Student: The target is an acyl-CoA synthetase from Bacilli, possibly just one domain: MFFIVDRRKEMIITGGENVLPSEVEAVLTTHPLVAQGVVLSFDSPKYGESVAAAVVLTEDDPDFEQKLDEHMREKLAGYKVPRMYLKVTHMPLNSTSKPDKLELQKLMNQKAQDGKAHADEI

The starting nanobody, numbered sequentially, is: QVQLVETGGGLVQAGGSLRLSCATSGFTLGYLDMGWYRQAPGKERELVASITNRGSTKYADSVKGRFTISRDNAKNTISLEMNSLKPDDTAVYYCNIDPGGPRGPDNWGQGTQVTVSS

Here is the predicted structure of the unmutated complex.
């Protein structure tokens, strides 16, 4: 029972609101820059969880975060919009050949701690 | 402990200007969309300006072109510059997160009173 919940898409709870990763992924993958996209949470001290996305880009674009943010905010309510984007060259996979969300979440939490997760800071 | 401290309110004549400041503590601003809200007597609290974690801004029609929201994540502050003030802008002003969802924020500061006389 808990075994199935552990491996399926997880509901993200941000600021008391429920976010389905699959809904966000469906919108994310409609953007021409996104070859693959995985939506998950990262730790937020005040909200418990915040929405984030790992993306494989179709081409390099130094403005991809702003372009994706504009796209997502146009199509989704603000609380569902990723606050952080993690660009990856290839999607890490687990033993069942699905995106390794544990590894991705670890990378996202490291990025948040390094201060590079702030969208407007370089 | 999350804290929101609004300052900068006061009494001004119509056409005047004020700059409100919001000091935040107990959380990190950099991932959050933030806003300024106001509540006039007998009315519900309304969002008048918002700024995303990436710095994009939106304004209520009643204040567009007159108010400017800004953020300084390093100082944990959000500001509202208010110009060309009208008596209808009289309210208590609050800063808070803009969660972008139906529930809205539930942890409010004391606010700062803005009174615009004609």
């Amino acid at each position: 029972m808990f075994f199935i919940v552990d491996r399926r898409k997880e509901m993200i709870i941000t600021g008391g609101e429920n976010v389905l990763p699959s809904e966000v992924e469906a919108v994310l993958t409609t953007h021409p820059l996104v070859a693959q996209g995985v939506v998950l949470s990262f730790d937020s001290p005040k909200y418990g969880e915040s929405v984030a996305a790992a993306v494989v880009l179709t081409e390099d674009d130094p403005d991809f975060e702003q372009k994706l943010d504009e796209h997502m905010r146009e199509k989704l309510a603000g609380y569902k919009v990723p606050r952080m984007y993690l660009k990856v060259t290839h999607m890490p996979l687990n033993s069942t050949s699905k995106p390794d969300k544990l590894e991705l979440q670890k990378l996202m939490n490291q990025k948040a701690q390094d201060g590079k997760a702030h969208a407007d800071e370089i | 402990q999350v804290q929101l401290v609004e300052t900068g309110g006061g009494l001004v004549q119509a056409g005047g200007s004020l700059r409100l400041s919001c000091a935040t503590s107990g959380f990190t601003l950099g991932y959050l969309d933030m806003g300024w809200y106001r509540q006039a007597p007998g009315k519900e609290r309304e969002l008048v300006a918002s700024i995303t974690n990436r710095g994009s801004t939106k304004y209520a029609d009643s204040v567009k072109g007159r108010f400017t929201i800004s953020r300084d994540n390093a100082k944990n502050t959000i500001s509202l510059e208010m110009n060309s003030l009208k008596p209808d802008d009289t309210a208590v002003y609050y800063c808070n997160i803009d969660p972008g969802g139906p529930r809205g924020p539930d942890n409010w500061g004391q606010g700062t009173q803005v009174t615009v006389s004609s």

Tutor: Every structure and binding effect here comes from computation, not experiment.

Student: The first round is G30T in CDR1, where the binder's Gly30 has no steady target contact. What happens?

Tutor: The variant is predicted to bind better and becomes the running best. Thr30 only grazes the target's Gly115, but the binder's Phe27 now rests on Pro45, so threonine may help by shaping the loop.

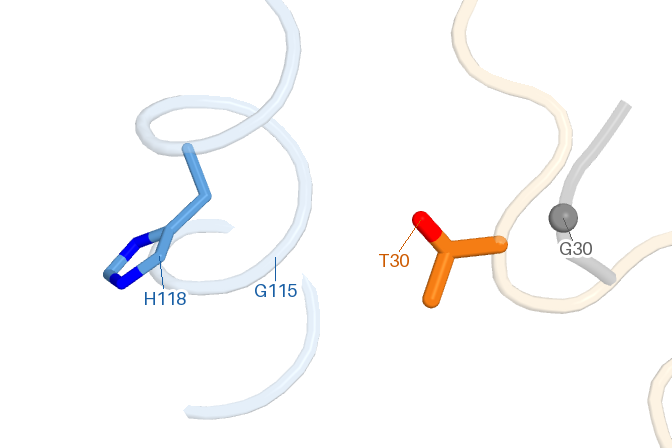
G30T beside Gly115 and His118, with the old side chain gray, the new one orange and target residues blue. The close-ups each come from a single predicted structure, whose polar contacts are dashed; the text goes by what most predictions agree on, which may be fewer bonds.

Student: What about G100F in CDR3? Gly100 forms a backbone hydrogen bond with the target's Tyr79.

Tutor: Predicted binding is far worse. Phe100 loses that bond and merely brushes Tyr79. Such a close backbone approach probably needs glycine's small size or flexibility.

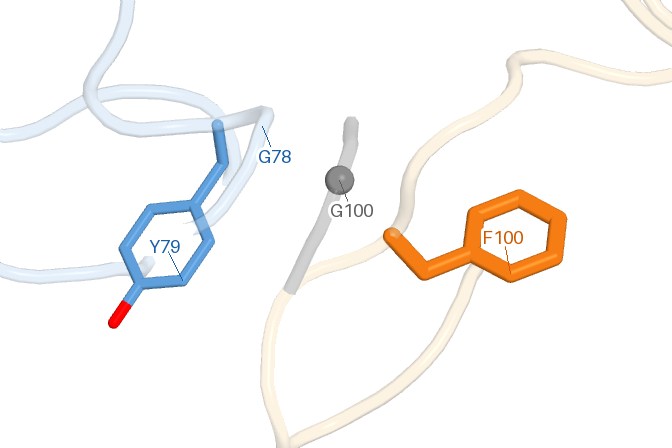
G100F with the target's Gly78 and Tyr79.

Student: D33L replaces a CDR1 aspartate that forms salt bridges with the target's Arg73 and Arg83, and a backbone hydrogen bond to Tyr47.

Tutor: It is predicted to bind far worse, with no reliable placement on the target. Leucine cannot balance those arginines, so the negative charge looks central.

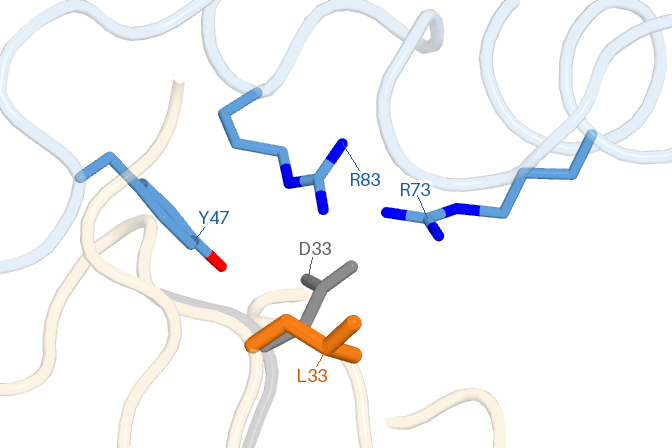
D33L laid onto the earlier pose, with the target's Tyr47, Arg73 and Arg83.

Student: And N53Y/P102Y? Asn53 in CDR2 hydrogen-bonds to the target's Arg83 backbone, while Pro102 in CDR3 lies against Glu17.

Tutor: The pair is predicted to bind far worse, and its position is uncertain. Either tyrosine might crowd the interface, but their effects cannot be separated.

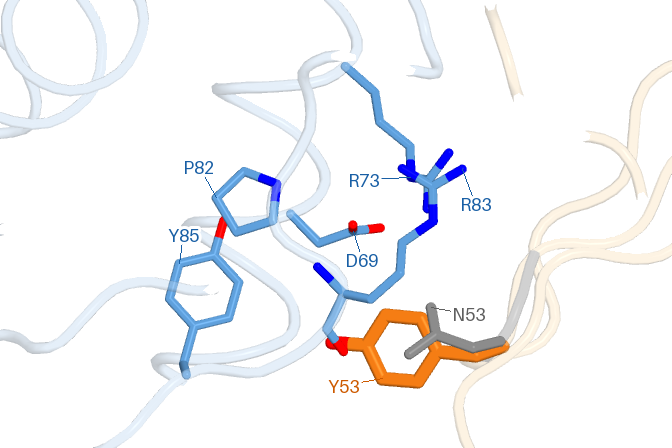
N53Y laid onto the earlier pose, with the target's Asp69, Arg73, Pro82, Arg83 and Tyr85.

Student: Asp98 in CDR3 only skims the target's Tyr47 and Arg83. How does D98G fare?

Tutor: Far worse binding is predicted. Gly98 makes no lasting contact, the nanobody shifts, and its Phe27, Asp33 and Ile97 lose packing. Aspartate may support the loop's shape or complement the nearby positive charge.

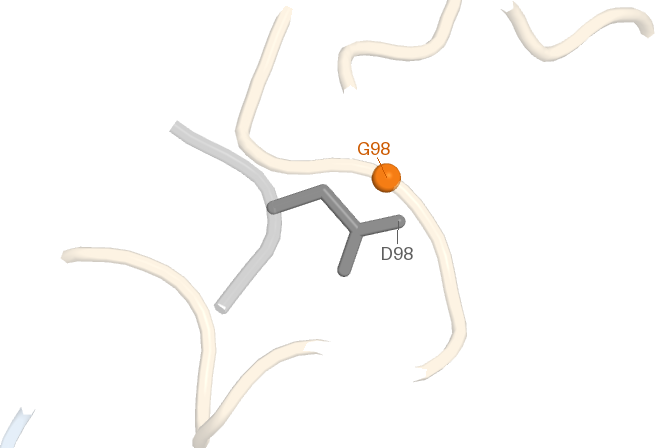
D98G, with no target residue close enough to draw.

Student: Next is Y31L/R103Y. Tyr31 in CDR1 packs against the target's Phe42, Arg83, Met84 and Ala112. Arg103 in CDR3 hydrogen-bonds with Gly16 and Glu17.

Tutor: This variant is predicted to bind far worse and finds no dependable pose. It gives up both a broad aromatic surface and a positive charge beside Glu17, and either loss could be responsible.

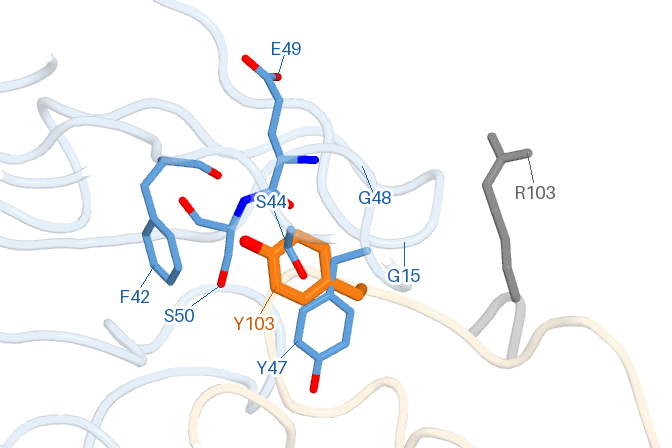
R103Y laid onto the earlier pose, with target residues including Gly15, Phe42 and Tyr47.

Student: What does P102R do, given that Pro102 rests on the target's Glu17?

Tutor: The prediction is worse binding. Arg102 makes a backbone hydrogen bond to Glu17, but no salt bridge. Proline's rigidity may be worth more than an unpaired charge.

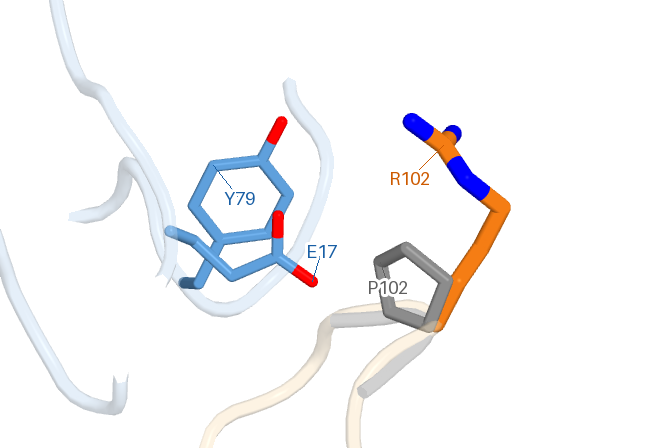
P102R with the target's Glu17 and Tyr79.

Student: And P99S? Pro99 in CDR3 lightly touches the target's Tyr47, Gly78, Tyr79 and Arg83.

Tutor: That is predicted to bind worse. Ser99 gains a backbone hydrogen bond with Tyr79, but Gly100 loses its own, and Phe27 and Asp33 lose packing. Serine probably loosens the loop while offering little surface in return.

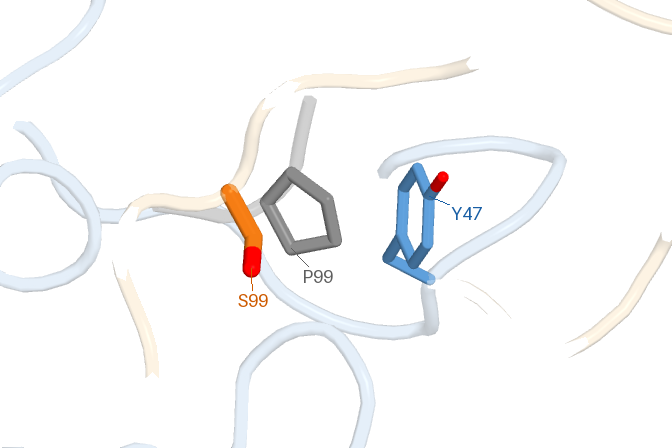
P99S with the target's Tyr47.

Student: N53H changes the asparagine that bonds to the target's Arg83 backbone. What follows?

Tutor: Predicted binding is about the same, so the running best stands. His53 keeps that bond, packs against Arg83 and hydrogen-bonds to Arg73, while Asp33 loses packing on Arg83. Histidine seems able to fill asparagine's polar role.

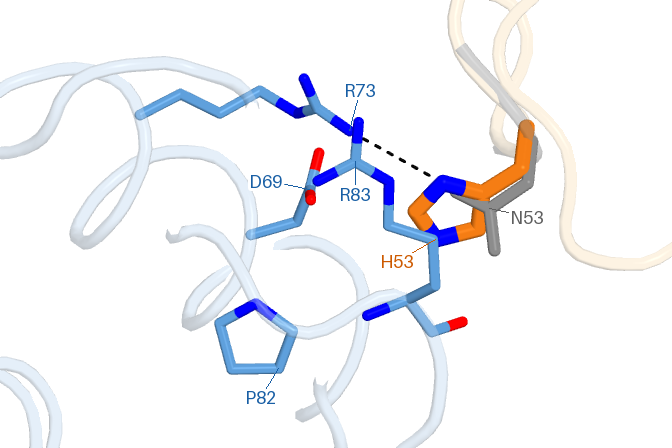
N53H with the target's Asp69, Arg73, Pro82 and Arg83.

Student: What about P99Y, at the proline that only brushes the target?

Tutor: It is predicted to bind better and joins G30T in the running best. Tyr99 lies against the target's Gly15 and makes backbone hydrogen bonds with Tyr79 and Arg83. The binder's Val2 and Phe27 now meet Tyr47. A flat ring plausibly covers surface that serine and proline cannot.

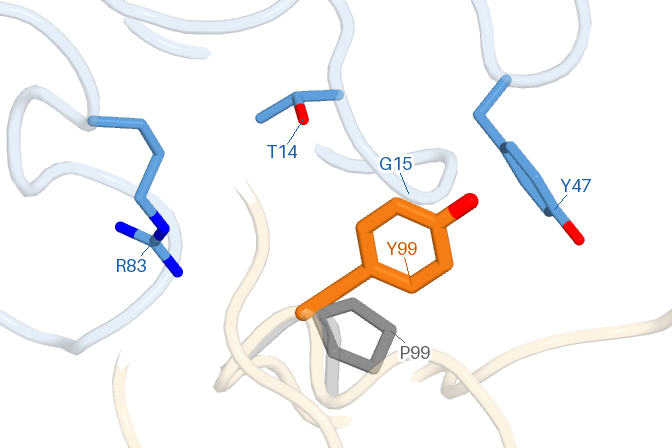
P99Y with the target's Thr14, Gly15, Tyr47 and Arg83.

Student: T28P alters a CDR1 threonine that sits against the target's Gly115 and Lys116. How does it do?

Tutor: The model predicts far worse binding. Pro28 keeps only Gly115, and the binder's Tyr31, Arg54 and Ile97 lose contacts with Arg83, Gln66 and Tyr47, respectively. Proline may reshape CDR1 in a way its current neighbors cannot accommodate.

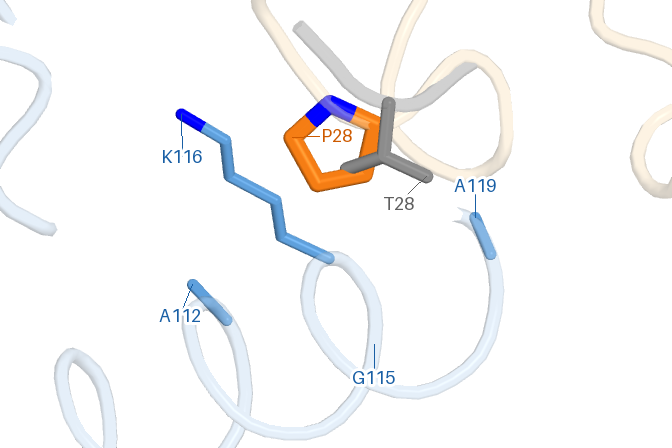
T28P with the target's Ala112, Gly115, Lys116 and Ala119.

Student: And Y99E, replacing the ring on the target's Gly15?

Tutor: Binding is predicted to be worse. Glu99 forms a salt bridge with Arg83 and backbone bonds with Gly78 and Tyr79, but leaves Gly15, and Asp33 stops packing on Arg83. Aromatic coverage apparently outweighs another charge pair here.

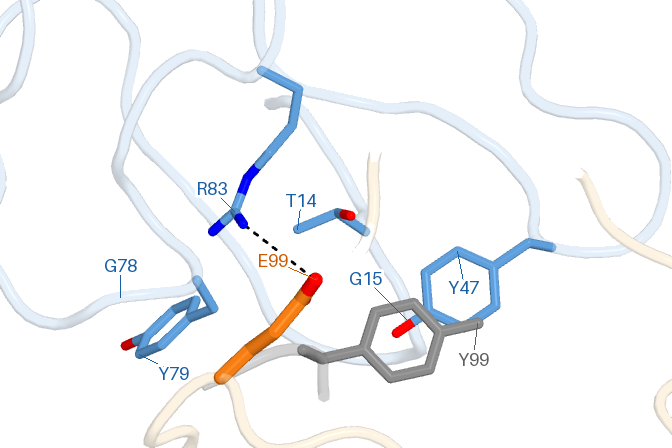
Y99E with target residues including Gly15, Tyr79 and Arg83.

Student: Now T28P/L32F, both in CDR1. Thr28 touches the target's Gly115 and Lys116, and Leu32 has no steady contact.

Tutor: Together they are predicted to bind far better, and both enter the running best. Phe32 packs against the target's Phe42 and Tyr47, while Pro28 moves onto Tyr47 and Ala112. Since T28P alone fares badly, adding Phe32 makes the difference, probably by filling out an aromatic cluster. Whether proline helps is unknown without L32F alone.

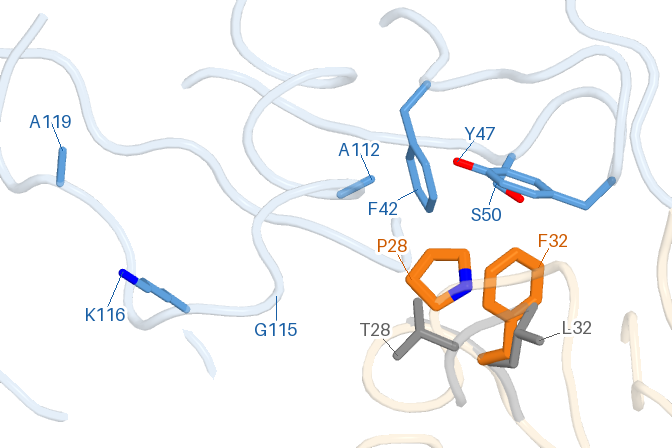
T28P/L32F with target residues including Phe42, Tyr47 and Ala112.

Student: What of D98E, where Asp98 just grazes the target's Arg83?

Tutor: Predicted binding hardly changes, and the substitution is not kept. Glu98 grazes Arg83 too. Unlike glycine, it retains a side chain and a negative charge, either of which may matter.

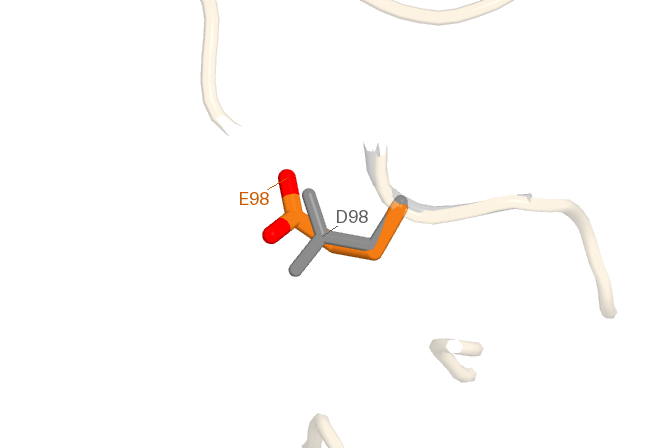
D98E, with no target residue near enough to show.

Student: R54N changes the CDR2 arginine lying against the target's Glu65 and Asp69. What is the result?

Tutor: It is predicted to bind far worse. Asn54 holds no steady contact, the pose moves, and Val2, Pro28 and Tyr31 lose packing. That acidic helix likely favors a long, positive side chain.

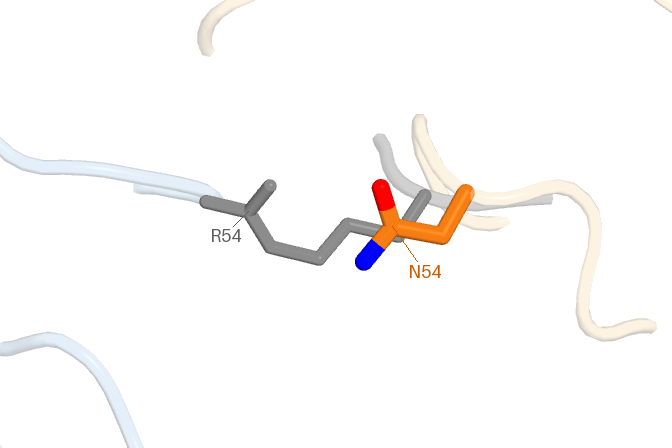
R54N with the old binder laid onto the new pose and no target residue close enough to draw.

Student: And T52F? Thr52 in CDR2 rests on the target's Arg73.

Tutor: Far worse binding is the prediction. Phe52 still meets Arg73, while Pro28 loses Ala112. The contacts don't explain so large a drop, though the ring may be too bulky.

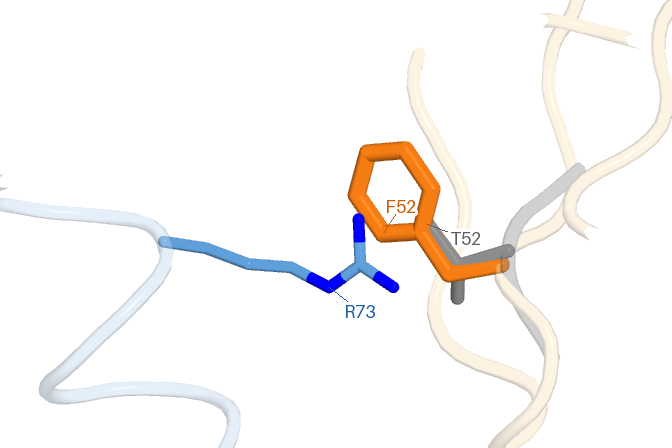
T52F with the target's Arg73.

Student: What about F32Y/N53S? Phe32 packs against the target's Phe42 and Tyr47, and Asn53 hydrogen-bonds to Arg73 and the Arg83 backbone.

Tutor: This pair is predicted to bind far worse. Tyr32 trades its aromatic partners for a hydrogen bond to Ser50, Tyr31 loses Phe42, and Ser53 scarcely reaches Arg73. The added hydroxyl, the shorter side chain or both could be responsible.

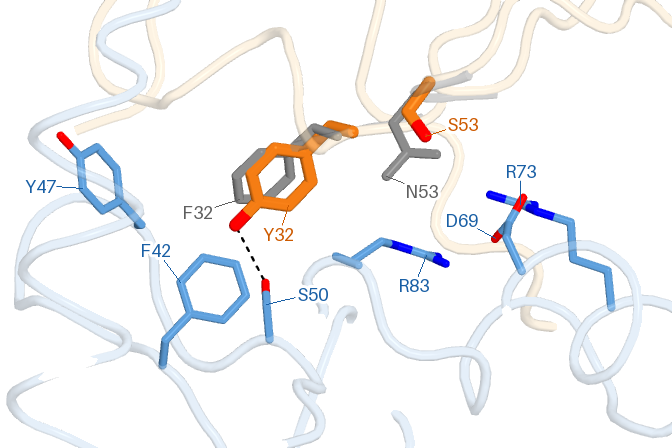
F32Y/N53S with target residues including Phe42, Tyr47, Ser50, Arg73 and Arg83.

Student: Which design is best overall?

Tutor: The one carrying T28P/G30T/L32F/P99Y, predicted to bind far better than the start, with a confidently modelled interface: QVQLVETGGGLVQAGGSLRLSCATSGFPLTYFDMGWYRQAPGKERELVASITNRGSTKYADSVKGRFTISRDNAKNTISLEMNSLKPDDTAVYYCNIDYGGPRGPDNWGQGTQVTVSS

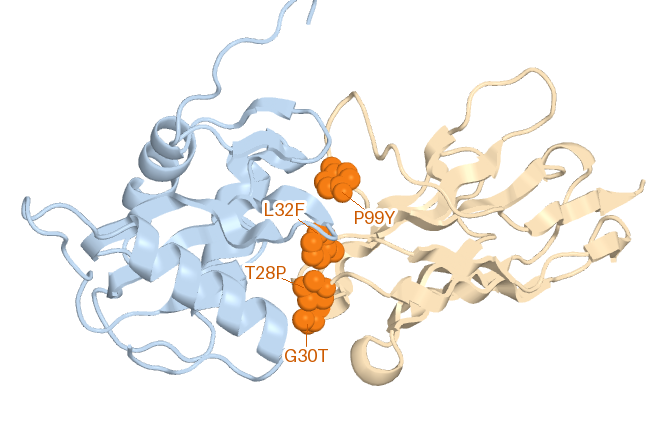
The final complex, with the target pale blue, the binder pale orange and the changed side chains as orange spheres.

Student: So what does this target want from a binder?

Tutor: The predictions favor aromatic packing combined with matched charges. In CDR1, Tyr31 and Phe32 cover the target's Phe42, with Phe27, Pro28 and Phe32 gathered around Tyr47. Threonine is preferred to glycine at 30, and Asp33 pairs with Arg73 and Arg83.

In CDR2, they favor small Thr52, asparagine or histidine at 53 for hydrogen bonding, and Arg54 against Glu65 and Asp69. In CDR3, they favor an acid at 98, a tyrosine at 99 over Gly15, and Gly100 against the Tyr79 backbone. Pro102 and Arg103 meet Glu17, though Arg103, like Tyr31, is never changed alone.

They argue against removing the charges at 33 and 54, bulky rings at 52 or 100, glycine at 98, serine or glutamate at 99, arginine at 102, and Pro28 without Phe32.